The binder covered a largely nonpolar patch on an SCP2 domain-containing protein from Thermoanaerobaculum, formed by short helical stretches and the loops beside them. A 94-residue minibinder lay against this patch with its first two helices. The structures and binding effects described here, however plausible, were computed and not measured.

Target sequence: MELAKLFSQEGGEALRAAINAQERWQKEAAGWTAALGLVVEQSAGSQALLVKLENGTCQEVRPVAEAELEHADFVLRGSESLWRGILSGQVDPVGAVFMGKLKVARGNVMALSARTGAARLLLETAKGVLEGLA

Starting binder: SEKERIVVRNLELYVEKGLRIIERAAEEYGAKSPRVLRAAEELKREAEILLDPVLEWMKREFGDDEEKRRRAEEAKRRILSAVEERIREIARRS

In the starting design, the binder's V7, L11, Y14, L50 and V54 gathered around the target's F98, while V15, L43, E46 and L50 met the target's M110. Each candidate was made from the best design so far and compared with it.

## Candidate 1: position 46

With E to V at position 46, predicted binding went down sharply. In the binder's second helix, E46 had rested against the target's M110 and hydrogen-bonded to S113 through its own backbone. The variant could not be placed on the target with confidence. Valine is short and less suited to helices, so it may have lost reach or disturbed the backbone.

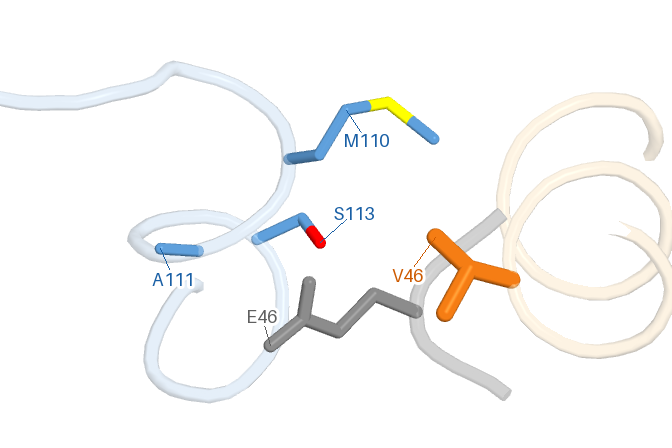
E to V at position 46 beside the target's M110, A111 and S113, with the old side chain gray, the new one orange and target residues blue. In every panel, a dashed line is a polar contact in that particular model; the discussion ignores those that don't recur across predictions.

## Candidate 2: position 54

The V to S variant at position 54 was assessed next, and its predicted binding was weaker than that of the best design so far. V54, in the second helix, had touched the target's F98. Serine gave no reliable bound structure, plausibly because a small polar side chain offers an aromatic ring little nonpolar cover.

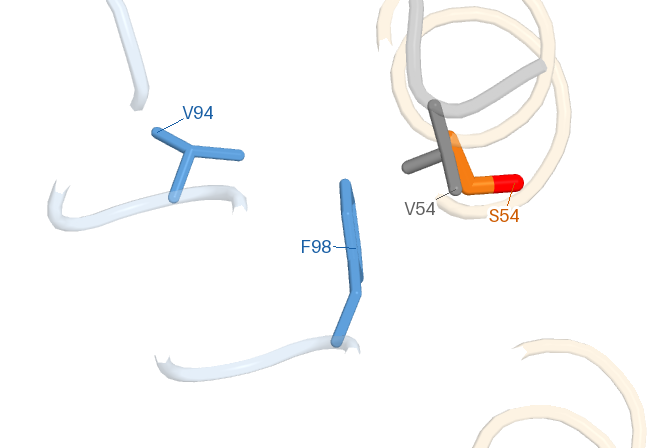
V to S at position 54, with the target's V94 and F98.

## Candidate 3: position 53

For P to L at position 53, the result was a large gain in predicted binding. Proline had made no lasting target contact, whereas leucine reached F98, S113 and T116. The binder's K17 also gained the target's N108 and L50 gained V109, although N10 and L11 stopped packing against F98. Leucine probably both filled empty space and relieved the second helix of a proline, which lacks the amide hydrogen for helical bonding. This became the best design so far.

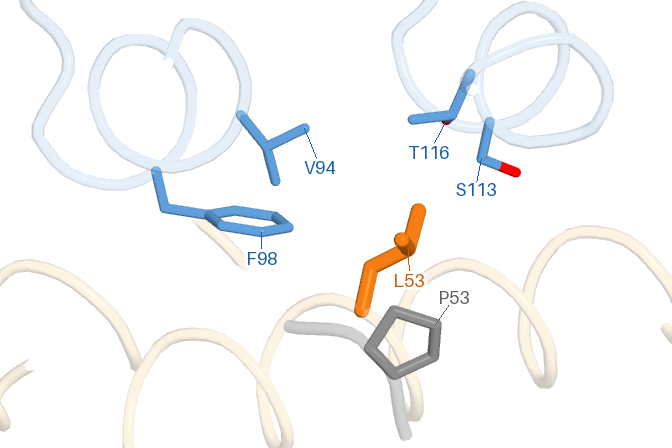
P to L at position 53, with the target's V94, F98, S113 and T116.

## Candidate 4: positions 10 and 46

Relative to the best design so far, N to Q at position 10 with E to D at position 46 made the modelled interaction much weaker. N10, in the first helix, had hydrogen-bonded to the backbone of the target's F98, which glutamine only grazed. D46 kept M110 but lost A111 and the bond to S113. The binder shifted, and its Y14 left the target's V97 and V109. Both substitutions preserved chemistry while altering length, but their effects could not be separated.

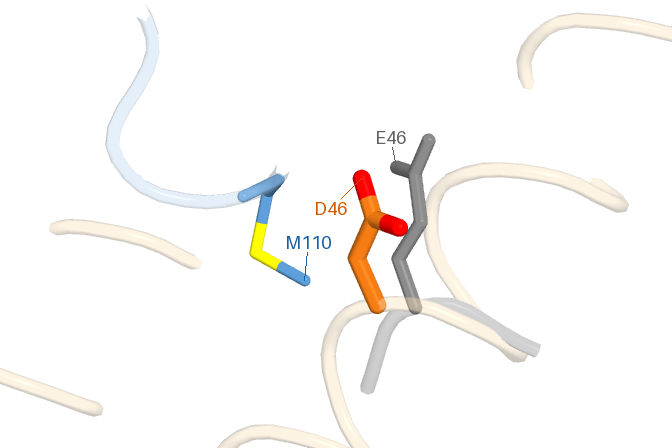
E to D at position 46 near the target's M110, with the old binder laid onto the new pose.

## Candidate 5: positions 7 and 50

With V to M at position 7 and L to N at position 50, predicted affinity decreased greatly. Both original residues had touched the target's F98, and L50 had also met V109 and S113. No dependable binding arrangement emerged. A polar amide in this nonpolar cluster was a plausible cause, though the longer methionine could also have interfered.

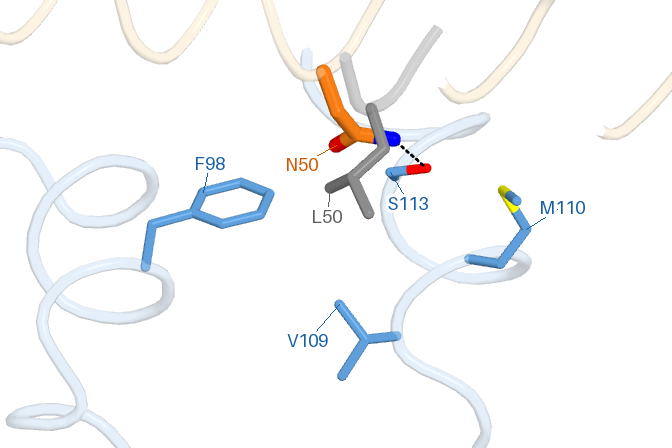
L to N at position 50, with the target's F98, V109, M110 and S113.

## Candidate 6: position 46

By the model's reckoning, E to R at position 46 gave a weaker binder than the best design so far. Arginine kept the contacts with the target's M110 and A111, but traded the bond to S113 for one to the A111 backbone. The binder's I49 also lost the target's A114. A long side chain apparently preserved the packing without reproducing the fit of glutamate.

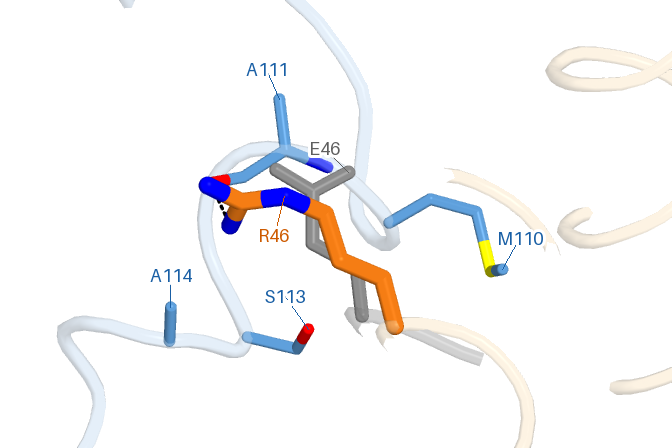
E to R at position 46, with the target's M110, A111, S113 and A114.

## Candidate 7: positions 17 and 57

With K to Q at position 17 and W to F at position 57, predicted binding went up. In the first helix, K17 had bonded to the backbone of the target's G107 and touched N108, while glutamine made no persistent contact. In the second helix, W57 had lain on G95 and M99, while phenylalanine lay on G95 and F98. The smaller ring may have fitted better beside F98, but neither substitution was tested alone. Both were carried forward.

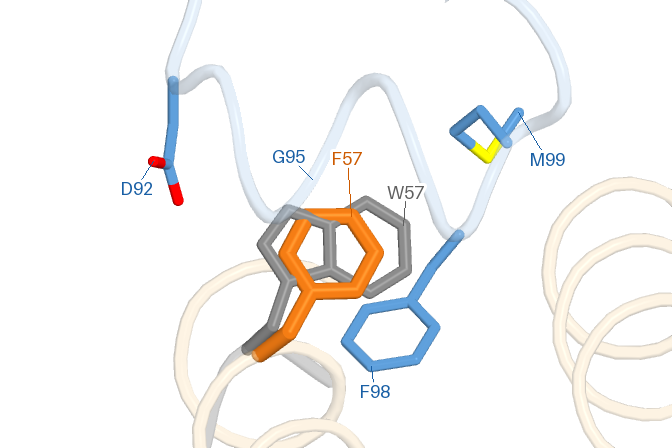
W to F at position 57, with the target's D92, G95, F98 and M99.

## Candidate 8: position 47

For the A to I variant at position 47, computed binding was weaker than that of the best design so far. Alanine had only brushed the target's M110. Isoleucine made fuller contact, but the binder's L53 lost S113. Extra bulk here may have nudged the second helix out of place.

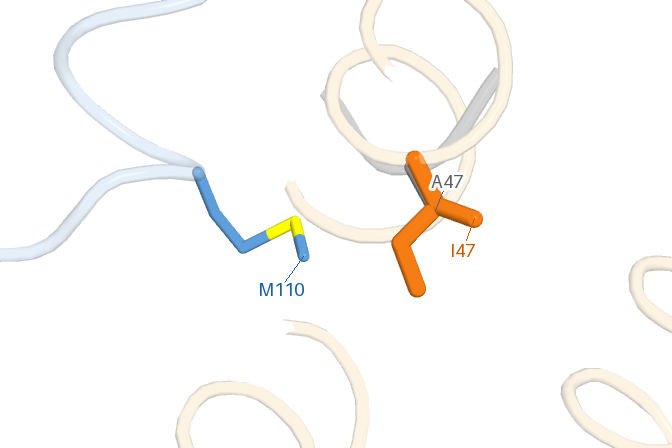
A to I at position 47, with the target's M110.

## Candidate 9: position 50

L to N at position 50, this time alone, brought a large loss in predicted binding. Leucine had spanned the target's F98, V109, M110 and S113. Asparagine kept F98 and M110 and hydrogen-bonded to S113, but lost V109. Along the same helix, E46 lost its bond to S113, L53 lost S113 and F57 lost F98. The new hydrogen bond probably could not repay the cost of putting an amide in nonpolar surroundings.

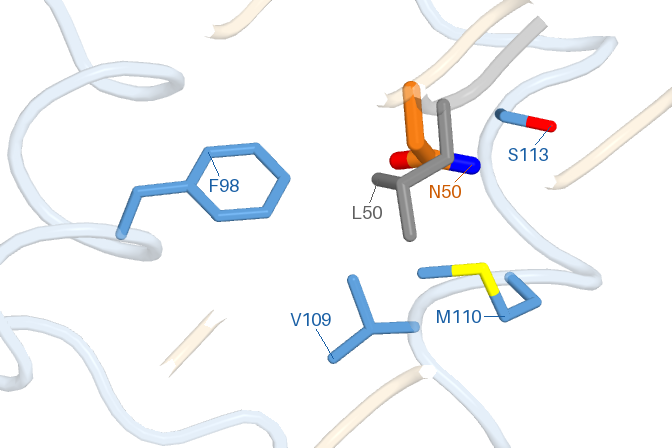
L to N at position 50, with the target's F98, V109, M110 and S113.

## Candidate 10: position 37

Relative to the best design so far, L to R at position 37 left the modelled interaction about as strong. Neither side chain, early in the second helix, made steady contact with the target, which likely explained the tolerance for a new charge. Leucine was kept.

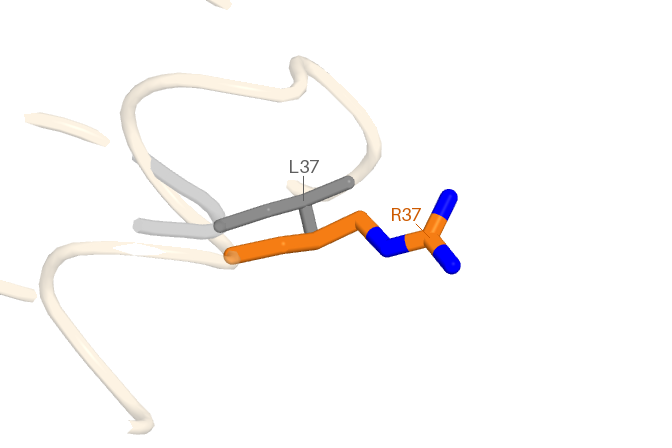
L to R at position 37, with no target residue near enough to draw.

## Candidate 11: position 6

With I to L at position 6, predicted affinity was maintained. Both residues lay against the target's M99 from the first helix. They are equally large and nonpolar, and this peripheral contact seemed indifferent to their branching. Isoleucine stayed.

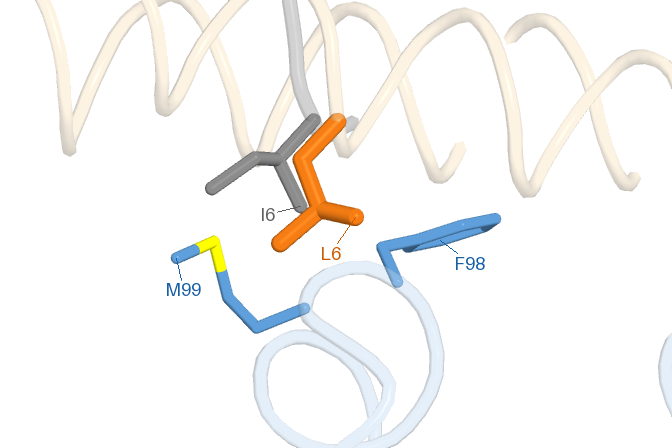
I to L at position 6, with the target's F98 and M99.

## Candidate 12: positions 18 and 53

By the model's reckoning, G to M at position 18 with L to Q at position 53 gave a far weaker binder. G18, in the first helix, had just grazed the target's M110, and L53 had covered F98, S113 and T116. The variant found no convincing position on the target. Methionine may have crowded a tight spot, glutamine may have spoiled nonpolar packing, or both.

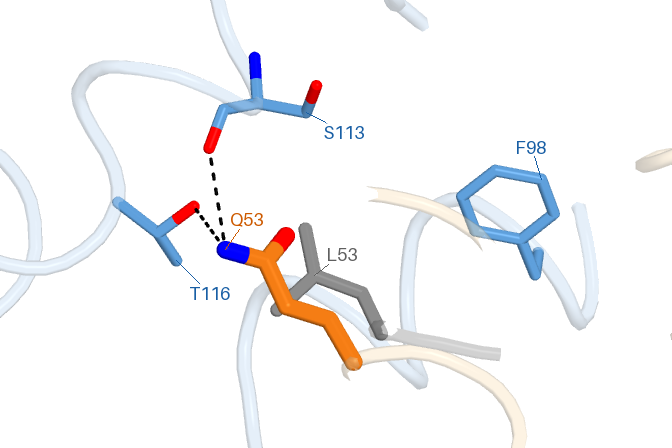
L to Q at position 53, with the target's F98, S113 and T116.

## Candidate 13: position 14

With Y to F at position 14, predicted binding stayed put. Phenylalanine lost tyrosine's hydrogen bond to the backbone of the target's V97, yet still met V97, F98 and V109. This suggested that the ring mattered more than the hydroxyl. Tyrosine was retained.

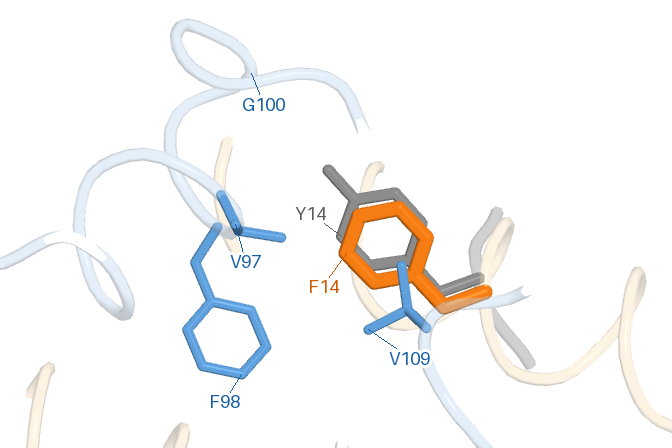
Y to F at position 14, with the target's V97, F98, G100 and V109.

## Candidate 14: position 39

The A to M variant at position 39 had computed binding on par with the best design so far. Neither residue engaged the target from this part of the second helix. The binder's L50 lost the target's V109 without evident cost, and the substitution was not kept.

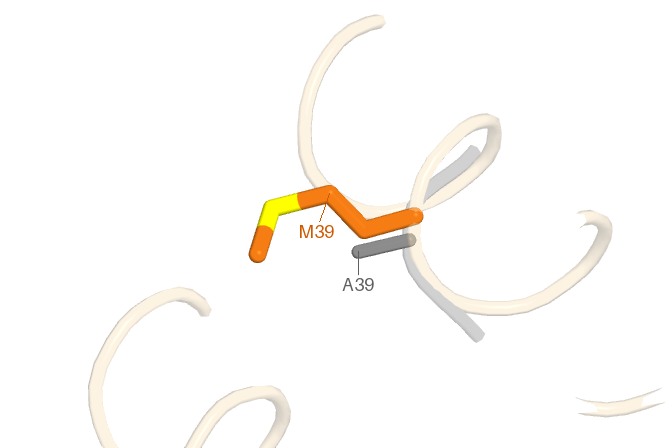
A to M at position 39, with no target residue near enough to draw.

## Candidate 15: position 43

For L to A at position 43, the result was a gain in predicted binding. Leucine had pressed on the target's M110 from the second helix, and alanine scarcely reached it. However, the binder's L19 now met M110, I21 met G107, and the L50 backbone bonded to S113. Removing bulk may have let both helices settle more closely. This became the best design so far.

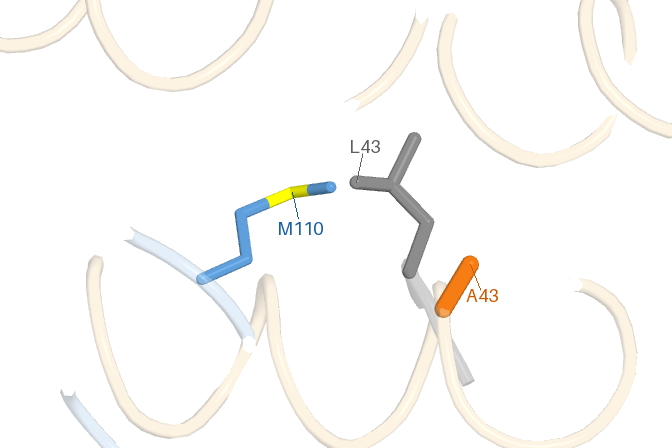
L to A at position 43, with the target's M110.

## Candidate 16: position 10

Relative to the best design so far, N to L at position 10 made the modelled interaction far weaker. Asparagine's hydrogen bond to the backbone of the target's F98 gave way to an uncertain binding mode. Leucine is similar in size but has no polar group, so it probably left that backbone without a partner.

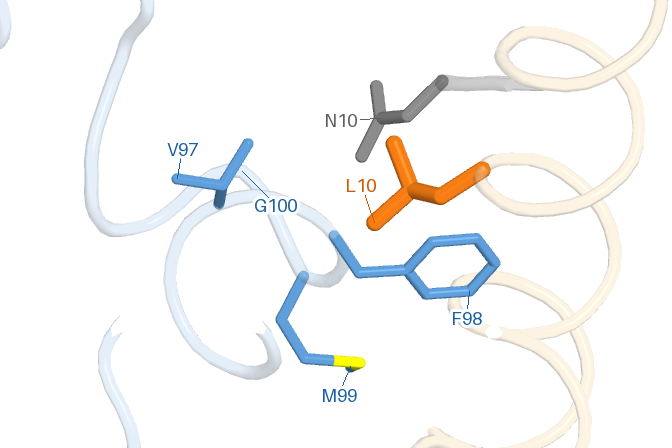
N to L at position 10, with the target's V97, F98, M99 and G100.

## Candidate 17: position 10

With N to D at position 10, predicted affinity decreased steeply, and again no trustworthy complex emerged. Aspartate has asparagine's shape but cannot ordinarily donate a hydrogen bond, and its charge would repel a backbone carbonyl. Together with the leucine and glutamine variants, this suggested that the target's F98 backbone needed a donor at just the right distance.

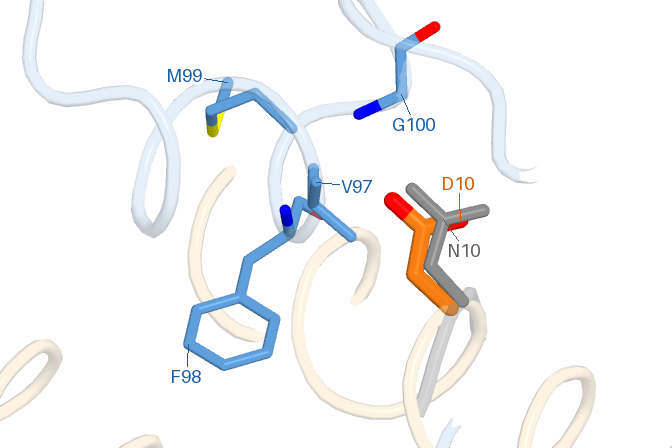
N to D at position 10 near the target's V97, F98, M99 and G100, with the variant laid onto the earlier design's pose.

## Candidate 18: position 50

By the model's reckoning, L to W at position 50 gave a much weaker binder. Tryptophan kept all of leucine's contacts, but the surroundings changed. The binder's Y14 moved its hydrogen bond from the target's V97 to V104, which Q17 also reached. E46 lost its bond to S113, and R60 lost a salt bridge to the target's D92. Given the asparagine result, this site appeared to need both nonpolar character and moderate size.

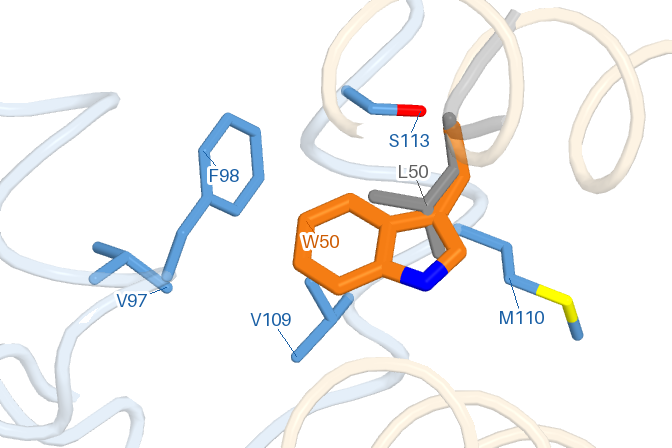
L to W at position 50, with the target's V97, F98, V109, M110 and S113.

## Candidate 19: position 21

With I to H at position 21, predicted binding went down. From the first helix, isoleucine had touched the target's loop residues G107 and N108, whereas histidine kept only N108. The binder's L19 lost M110, and L50 lost V109 and its backbone bond to S113. The flat, more polar ring seemed to fit the loop less well.

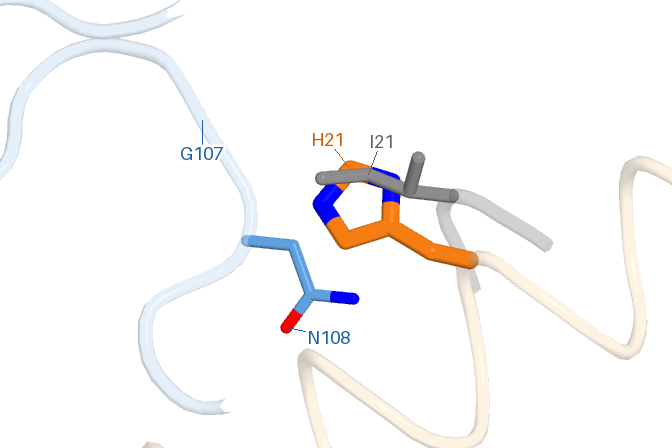
I to H at position 21, with the target's G107 and N108.

## The resulting design

The best design overall was candidate 15, carrying K to Q at position 17, L to A at position 43, P to L at position 53 and W to F at position 57. Its interface was modelled with confidence, and its predicted binding was far better than at the start.

Final binder: SEKERIVVRNLELYVEQGLRIIERAAEEYGAKSPRVLRAAEEAKREAEILLDLVLEFMKREFGDDEEKRRRAEEAKRRILSAVEERIREIARRS

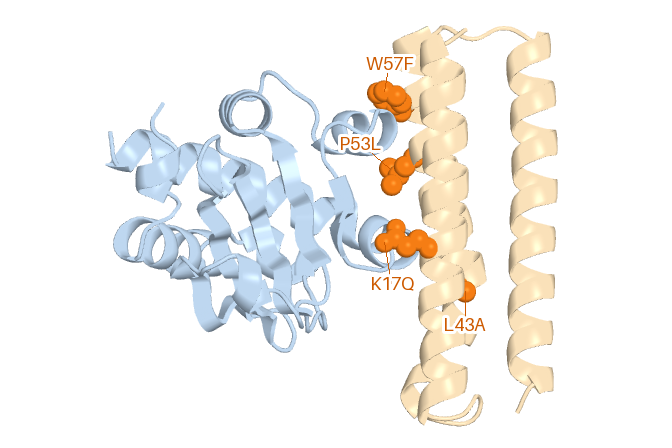
The final complex, with the target pale blue, the binder pale orange and the side chains that differ from the start as orange spheres.

## What the target wanted

The predictions favored a nonpolar cluster around the target's F98, supplied by the binder's V7, an aromatic ring at 14, leucines at 50 and 53, V54 and F57, the last supported only as part of a pair. They also favored asparagine at 10 for the F98 backbone, glutamate at 46 beside M110 and S113, and isoleucine at 21 against the G107–N108 loop. Near the target's M110, alanine did better than larger side chains at binder positions 43 and 47.

They disfavored proline at 53, polar residues at 50 and 54, tryptophan at 50, and every replacement tried at 10 and 46. Positions 6, 37 and 39 tolerated the substitutions tested. Throughout, an extra contact at one position was worth little if its neighbors lost their fit.